# A nanobody at the helices and strand of a 4'-phosphopantetheinyl transferase domain

An arginine on one of the target's helices meets the starting nanobody in two ways, through a salt bridge and a hydrogen bond to its backbone. Beside it lie an acidic strand and a hydrophobic patch. The target is a 4'-phosphopantetheinyl transferase domain-containing protein from Eubacteriales.

Target sequence: MTGIDVADVNRIERLLKYNPTFLDSLFCAEEKEYLALRGNNPETIAEFLSLKEAALKALDAREKSDGYSLVEVRVLPNGRHGLVLKGEFRDKKVSASIFHTENNAVAVAETAEN

Starting nanobody: QVQLQESGGGLVQAGGSLRLSCAASRSLFRGTVLNWYRQPPGMQRELVATIFPRDITNYADSVKGRFTISRDRARNTVYLQMNSLKPEDTGVYYCNAENLFRRGDDEYDYWGQGTQVTVSS

Structure prediction before any mutation:
Amino acid sequence: MTGIDVADVNRIERLLKYNPTFLDSLFCAEEKEYLALRGNNPETIAEFLSLKEAALKALDAREKSDGYSLVEVRVLPNGRHGLVLKGEFRDKKVSASIFHTENNAVAVAETAEN
Amino acid sequence: QVQLQESGGGLVQAGGSLRLSCAASRSLFRGTVLNWYRQPPGMQRELVATIFPRDITNYADSVKGRFTISRDRARNTVYLQMNSLKPEDTGVYYCNAENLFRRGDDEYDYWGQGTQVTVSS
Repeated sequence: MTGIDVADVNRIERLLKYNPTFLDSLFCAEEKEYLALRGNNPETIAEFLSLKEAALKALDAREKSDGYSLVEVRVLPNGRHGLVLKGEFRDKKVSASIFHTENNAVAVAETAEN
Repeated sequence: QVQLQESGGGLVQAGGSLRLSCAASRSLFRGTVLNWYRQPPGMQRELVATIFPRDITNYADSVKGRFTISRDRARNTVYLQMNSLKPEDTGVYYCNAENLFRRGDDEYDYWGQGTQVTVSS
């Protein structure tokens, strides 16, 4: 299955300004550590969010209210994004790609199973 | 479109309690941020409490320890439990939903009509 998502960088920037605990609602400690190394910039946060949501859509997980805890983003040494799947998705495989437009992060994710 | 409807406001003595409810017309997307705002008499609307995805909460300093935001996903309802009420808590309380992602005609914030809370001394 294929999932796609678009995260709005400007909206993320606004939420960070007013509600910095926003990151705790979406990201695990390892993800937050990487985001902090990048200065919590809204573009990197948007990348992580769009990847997580696209992966959840590809897993047909639209009804999982706790879904953001089941998909974690890692940045590999070569700069590419990897996904760590948790819980009921632990044995699934999802590949994902990320693109930018001027004001958005766009992620496409695909499951390896038919 | 999402419609939000607040209820539970009223007149209460200082030190008392009220529970506000905000019913949504349909299930909210997991990436939705839910807020309670209030507008005191003659003042601008101010943020009171927020519930984020995975039920992470945040509160204005003026209400921390006295107010609790929560939700019942099965009923599509957000609550604000208000304890130890003070006259300064008087105002119109508004429920607000905002989305994290661009989603067609769901890009805009949604607001309820408000419910009056009056705390007498």

Numbering is sequential along each chain, with no antibody scheme. The arginine is target R11, engaged by the binder's CDR3 loop, which also covers the strand from D5 to D8. CDR2 lies along target N19 to L26, while CDR1 reaches target E53. All structures and binding effects here are computed, and only experiments could confirm them.

Each variant is compared with the baseline, the best design so far. Swaps always refer to the binder.

## Around target E53 and R11

The first variant combines P53A, R54V and N58R in CDR2 with F101W in CDR3, and ranks worse. The model cannot place it reliably. In the baseline, binder P53 rests against target L26 and Y68, R54 and N58 make hydrogen bonds, and F101 fits between the target strand and L49, E53 and Y68. Tryptophan may be too bulky there, but any of the swaps could be responsible.

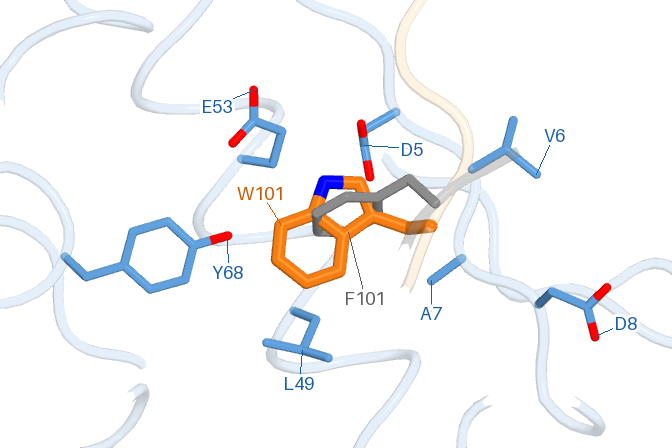
F101W beside target D5 to D8, L49, E53 and Y68, with the old side chain gray, the new one orange and target residues blue. These views use one predicted model apiece and draw its polar contacts as dashes; the discussion ignores those that don't recur across predictions.

With F29G in CDR1, predicted affinity is higher. The phenylalanine leans on target E53, whereas glycine makes no lasting contact, and binder L100 now reaches target L49. An aromatic ring is a poor partner for a carboxylate, so removing it may cost little and let the loops settle. This variant becomes the baseline.

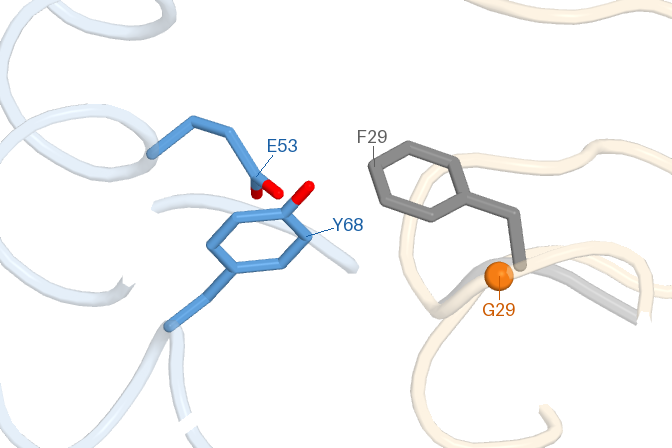
F29G near target E53 and Y68.

E98D, in CDR3, ranks worse. Both acids form a salt bridge with target R11, and the variant even adds contacts with target S25 and L15. The contacts do not explain the loss, though aspartate's shorter reach may make the geometry less favorable.

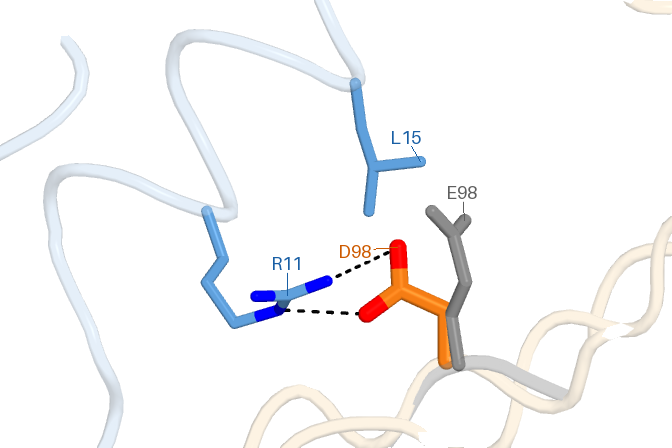
E98D with target R11 and L15.

Together, S27A in CDR1 and E98S, L100I and R102S in CDR3 are predicted to be damaging, and the binder's position becomes uncertain. Binder S27 has no stable contact to lose. The other swaps remove the acid paired with target R11, reshape the leucine against target L26 and L49, and shorten the residue lying along target V6. Their separate effects are unknown.

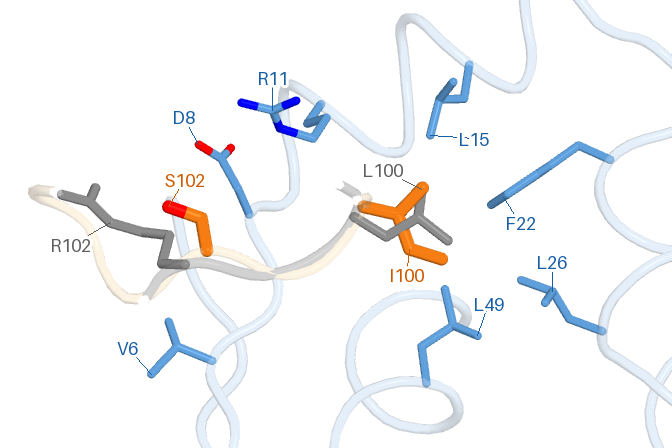
L100I and R102S among target V6, D8, R11, L15, F22, L26 and L49.

The CDR3 swap Y108E is predicted to be tolerated, ranking about the same. Tyrosine hydrogen-bonds to target D8 and lies against R11, while glutamate only grazes R11, and binder E98 loses its salt bridge there. The ring seems dispensable, but another acid brings no net benefit. The baseline stays.

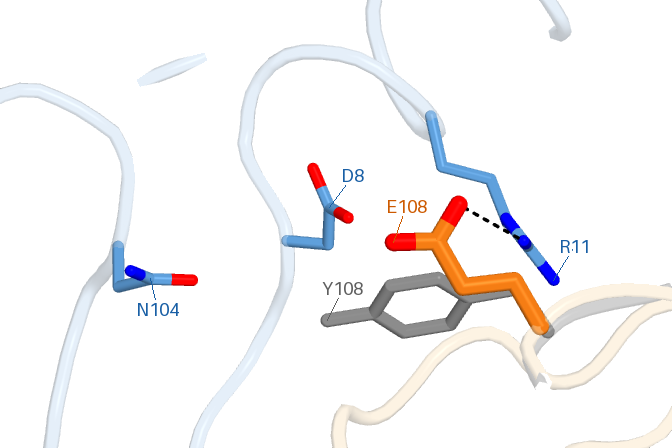
Y108E near target D8, R11 and N104.

## CDR2 and the helix carrying target F22

P53L makes the nanobody less likely to bind, by the model. Proline touches target S25, L26 and Y68, and leucine keeps only Y68. Binder R73 also leaves target S65, and Y108 loses its hydrogen bond to target D8. The compact, rigid proline may hold CDR2 in a shape that suits this helix.

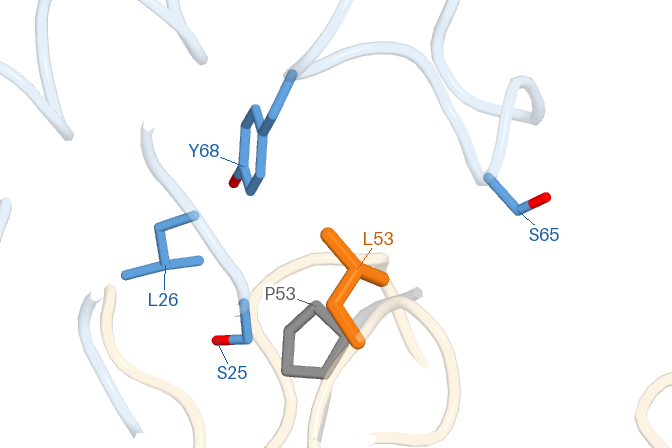
P53L beside target S25, L26, S65 and Y68.

Pairing P53I with Y108L also ranks worse. No dependable pose emerges, so the new contacts are unknown. The variant gives up both the proline and the hydroxyl that bonds to target D8. The preceding variants make the proline the likelier cause, without proving it.

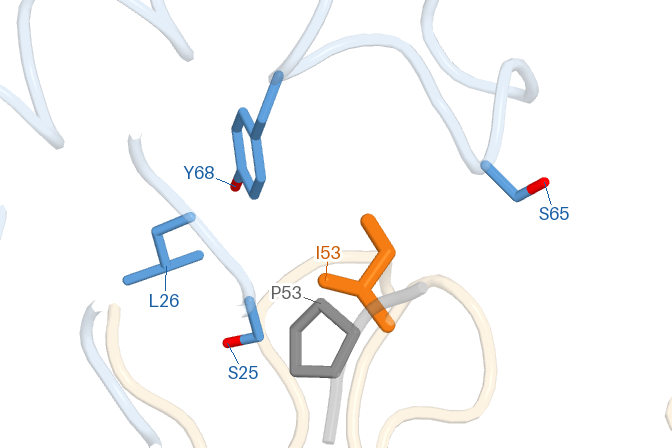
P53I beside target S25, L26, S65 and Y68.

For F52R in CDR2, predicted affinity is far lower, and the model finds no convincing arrangement. Binder F52 sits against target N19 and F22. Arginine would bring a charge to this uncharged surface, probably losing water without finding a partner.

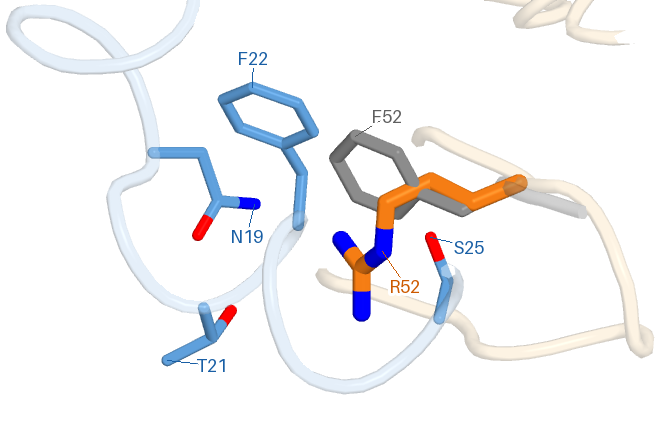
F52R, laid onto the earlier design's pose, with target N19, T21, F22 and S25.

## Between the target's strand and helices

N99S, in CDR3, ranks better and is carried forward. Both residues make a backbone hydrogen bond with target R11, so the visible changes lie elsewhere. Binder R102 gains contact with target D8, R30 with target S65, and N58 with the backbone of target Y18, while Y108 leaves D8 and R11. The smaller serine may let CDR3 sit more comfortably along the strand.

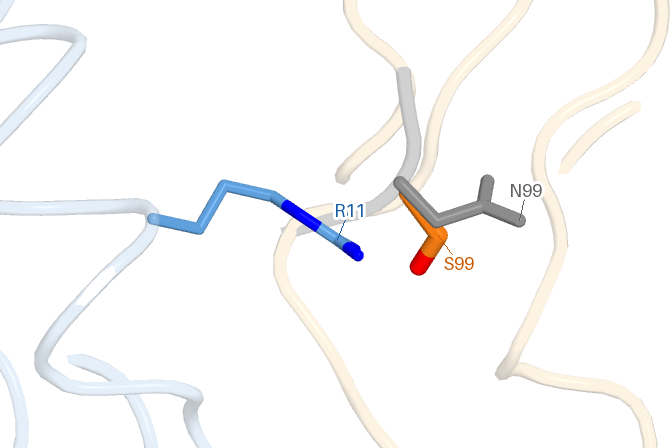
N99S next to target R11.

The combination of F52L and R102K is predicted to be advantageous, and both swaps join the baseline. Leucine retains target N19 and F22 and adds S25. Lysine keeps the backbone pairing with target V6 and the salt bridge with D8, adds a hydrogen bond to N104, and no longer crowds the positive R11. Binder N58 shifts its hydrogen bond to target T21. Either swap could account for the gain.

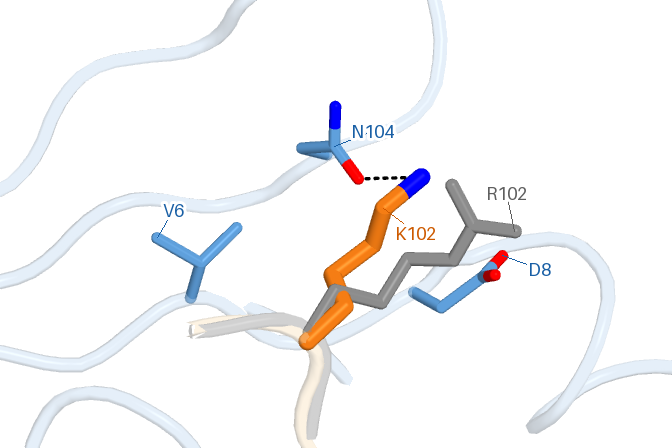
R102K with target V6, D8 and N104.

R54Y, in CDR2, ranks worse. The arginine only skims the target around D24 to F27, whereas tyrosine touches S25 and D66 and hydrogen-bonds to the backbone of D66, Y68 and S69. Yet binder P53 loses target Y68, N58 loses T21, and L100 loses L49. The new contacts may come at the price of shifting the rest of the interface.

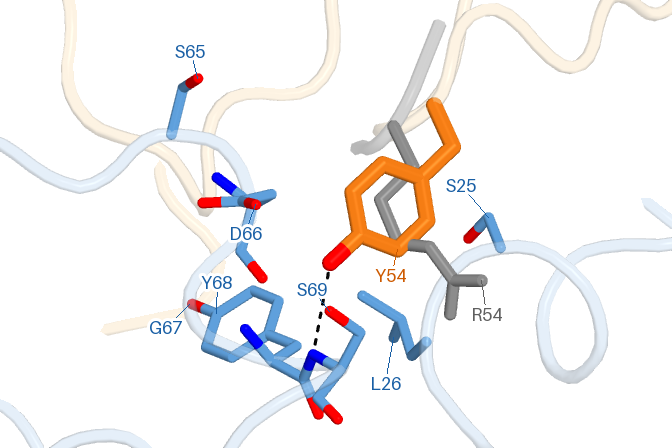
R54Y near target S25, L26 and S65 to S69.

A variant carrying L52M, S99E, F101L and D106E is much less likely to bind, by the model. Methionine trades target S25 for T21, and binder E99 keeps the backbone bond to target R11. Leucine at 101 no longer reaches target D5 or Y68. In CDR3, binder E106 loses the salt bridge that aspartate makes with target K57. Reduced filling at 101 is plausible as a cause, but is not isolated.

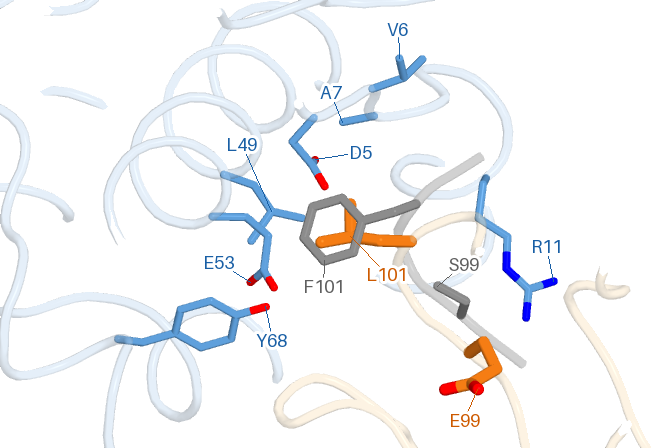
F101L and S99E with target D5 to A7, R11, L49, E53 and Y68.

S99N restores the original asparagine and ranks far worse. The backbone hydrogen bond to target R11 fades to a faint contact. Binder K102 loses its packing against target V6 and D8 and its salt bridge, although Y108 returns to D8 and R11. Serine is thus preferred in both backgrounds, perhaps because it helps position the neighboring residues.

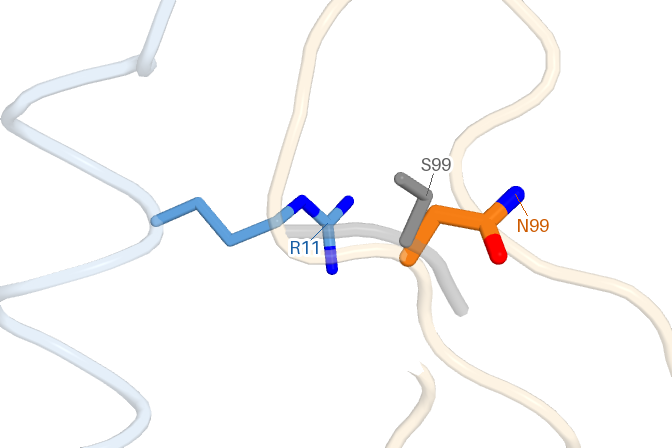
S99N next to target R11.

With E98S alone, predicted affinity falls sharply. In this baseline the glutamate forms a salt bridge with target R14, while serine merely brushes R11 and L15. Binder K102 also loses its backbone pairing with target V6. Taken with E98D, this suggests that the position needs both negative charge and glutamate's length.

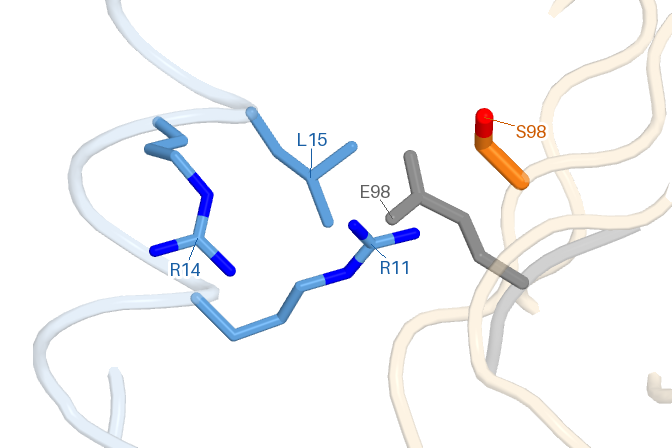
E98S with target R11, R14 and L15.

L52D ranks far worse, and the variant has no trustworthy pose. Leucine covers target N19, F22 and S25, where a carboxylate would probably be costly to bury. Since both a positive and a negative residue fare badly, the preference appears to be for a nonpolar side chain.

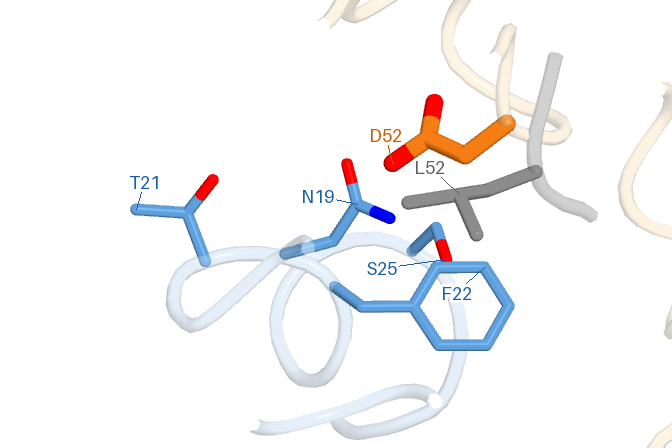
L52D with target N19, T21, F22 and S25.

## The margins of the interface

L28F in CDR1 with Y108Q leaves predicted affinity about unchanged. Neither residue at 28 holds a contact with the target. Glutamine lies against target R11 and makes a backbone hydrogen bond to it, where tyrosine hardly reaches. Binder L100 gains backbone pairing with target D8, while P53 loses target Y68. These changes may offset one another, and the baseline is kept.

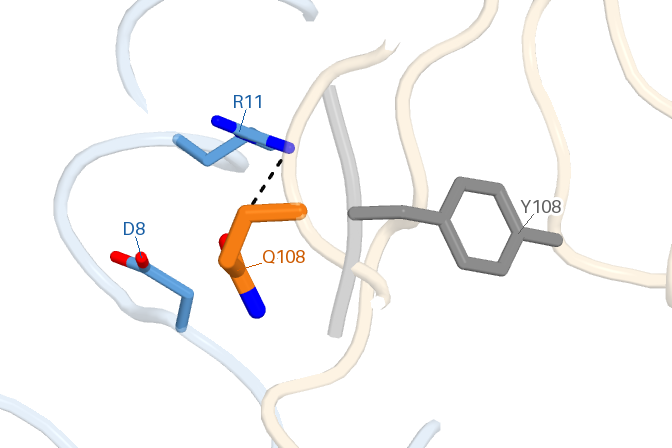
Y108Q with target D8 and R11.

The CDR3 charge reversal R103D is predicted to be damaging. Arginine touches target I4 and V6 but lies near the positive K57. Aspartate forms a salt bridge with K57 and a hydrogen bond to the V6 backbone, yet loses I4 and approaches the negative D5. Relieving one repulsion creates another, which may outweigh the new bonds.

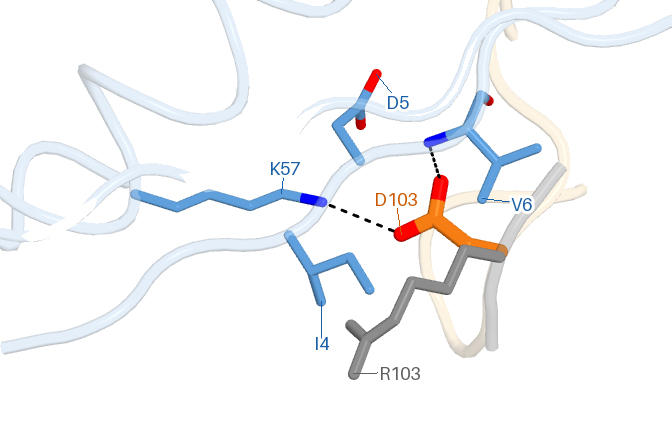
R103D among target I4, D5, V6 and K57.

The variant with L28F, I56L, G104P and Y108Q ranks better and becomes the baseline. In CDR2, leucine at 56 keeps target D24 and S25 but leaves T21. Binder F28 and P104 make no persistent contact, though proline may stiffen CDR3. Q108 hydrogen-bonds to target D8 and R11, and L100 pairs with the D8 backbone, while K102 loses its salt bridge. Because L28F and Y108Q together were neutral, I56L or G104P probably contributes, perhaps in combination with them.

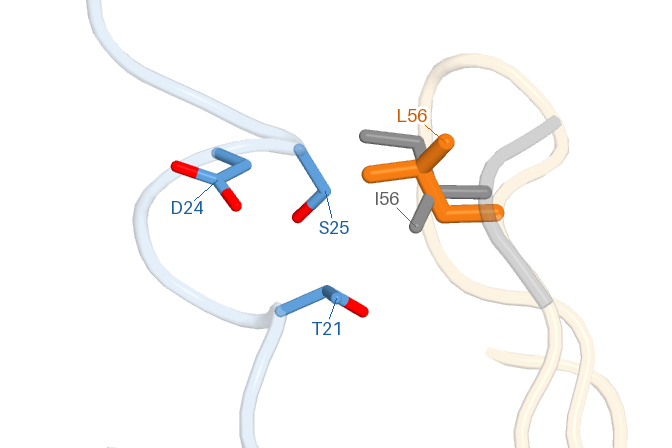
I56L beside target T21, D24 and S25.

## The whole interface

This last variant is the best overall. It ranks far better than the start, with a confidently predicted interface, and carries L28F, F29G, F52L, I56L, N99S, R102K, G104P and Y108Q.

Final nanobody: QVQLQESGGGLVQAGGSLRLSCAASRSFGRGTVLNWYRQPPGMQRELVATILPRDLTNYADSVKGRFTISRDRARNTVYLQMNSLKPEDTGVYYCNAESLFKRPDDEQDYWGQGTQVTVSS

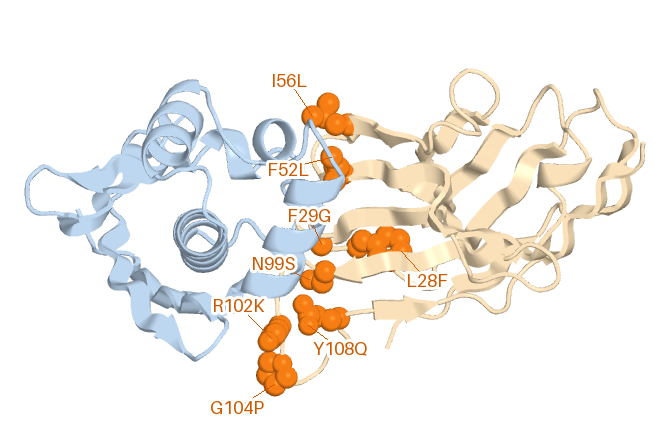
The final complex, with the target pale blue, the binder pale orange and side chains that differ from the start as orange spheres.

The predictions favor a CDR3 that pairs its backbone with target V6 and D8 and presents acids to R11 and R14. That means glutamate at binder 98, supported by D109, and serine rather than asparagine at 99. Binder L100 and F101 cover the hydrophobic patch around target F22, L26, L49 and A7, although neither is varied alone. Lysine suits 102, and arginine at 103 ends up bridging target D5 and E53. Binder R30 also pairs with target E53, but is never varied.

Along the target's F22 helix, the model prefers a nonpolar residue at binder 52 and proline at 53. Glycine is favored over phenylalanine at 29, while 108 accepts polar replacements. The changes to avoid are a charge at 52, a shorter or neutral residue at 98, an acid at 103, and tyrosine at 54, whose added contacts come with losses elsewhere.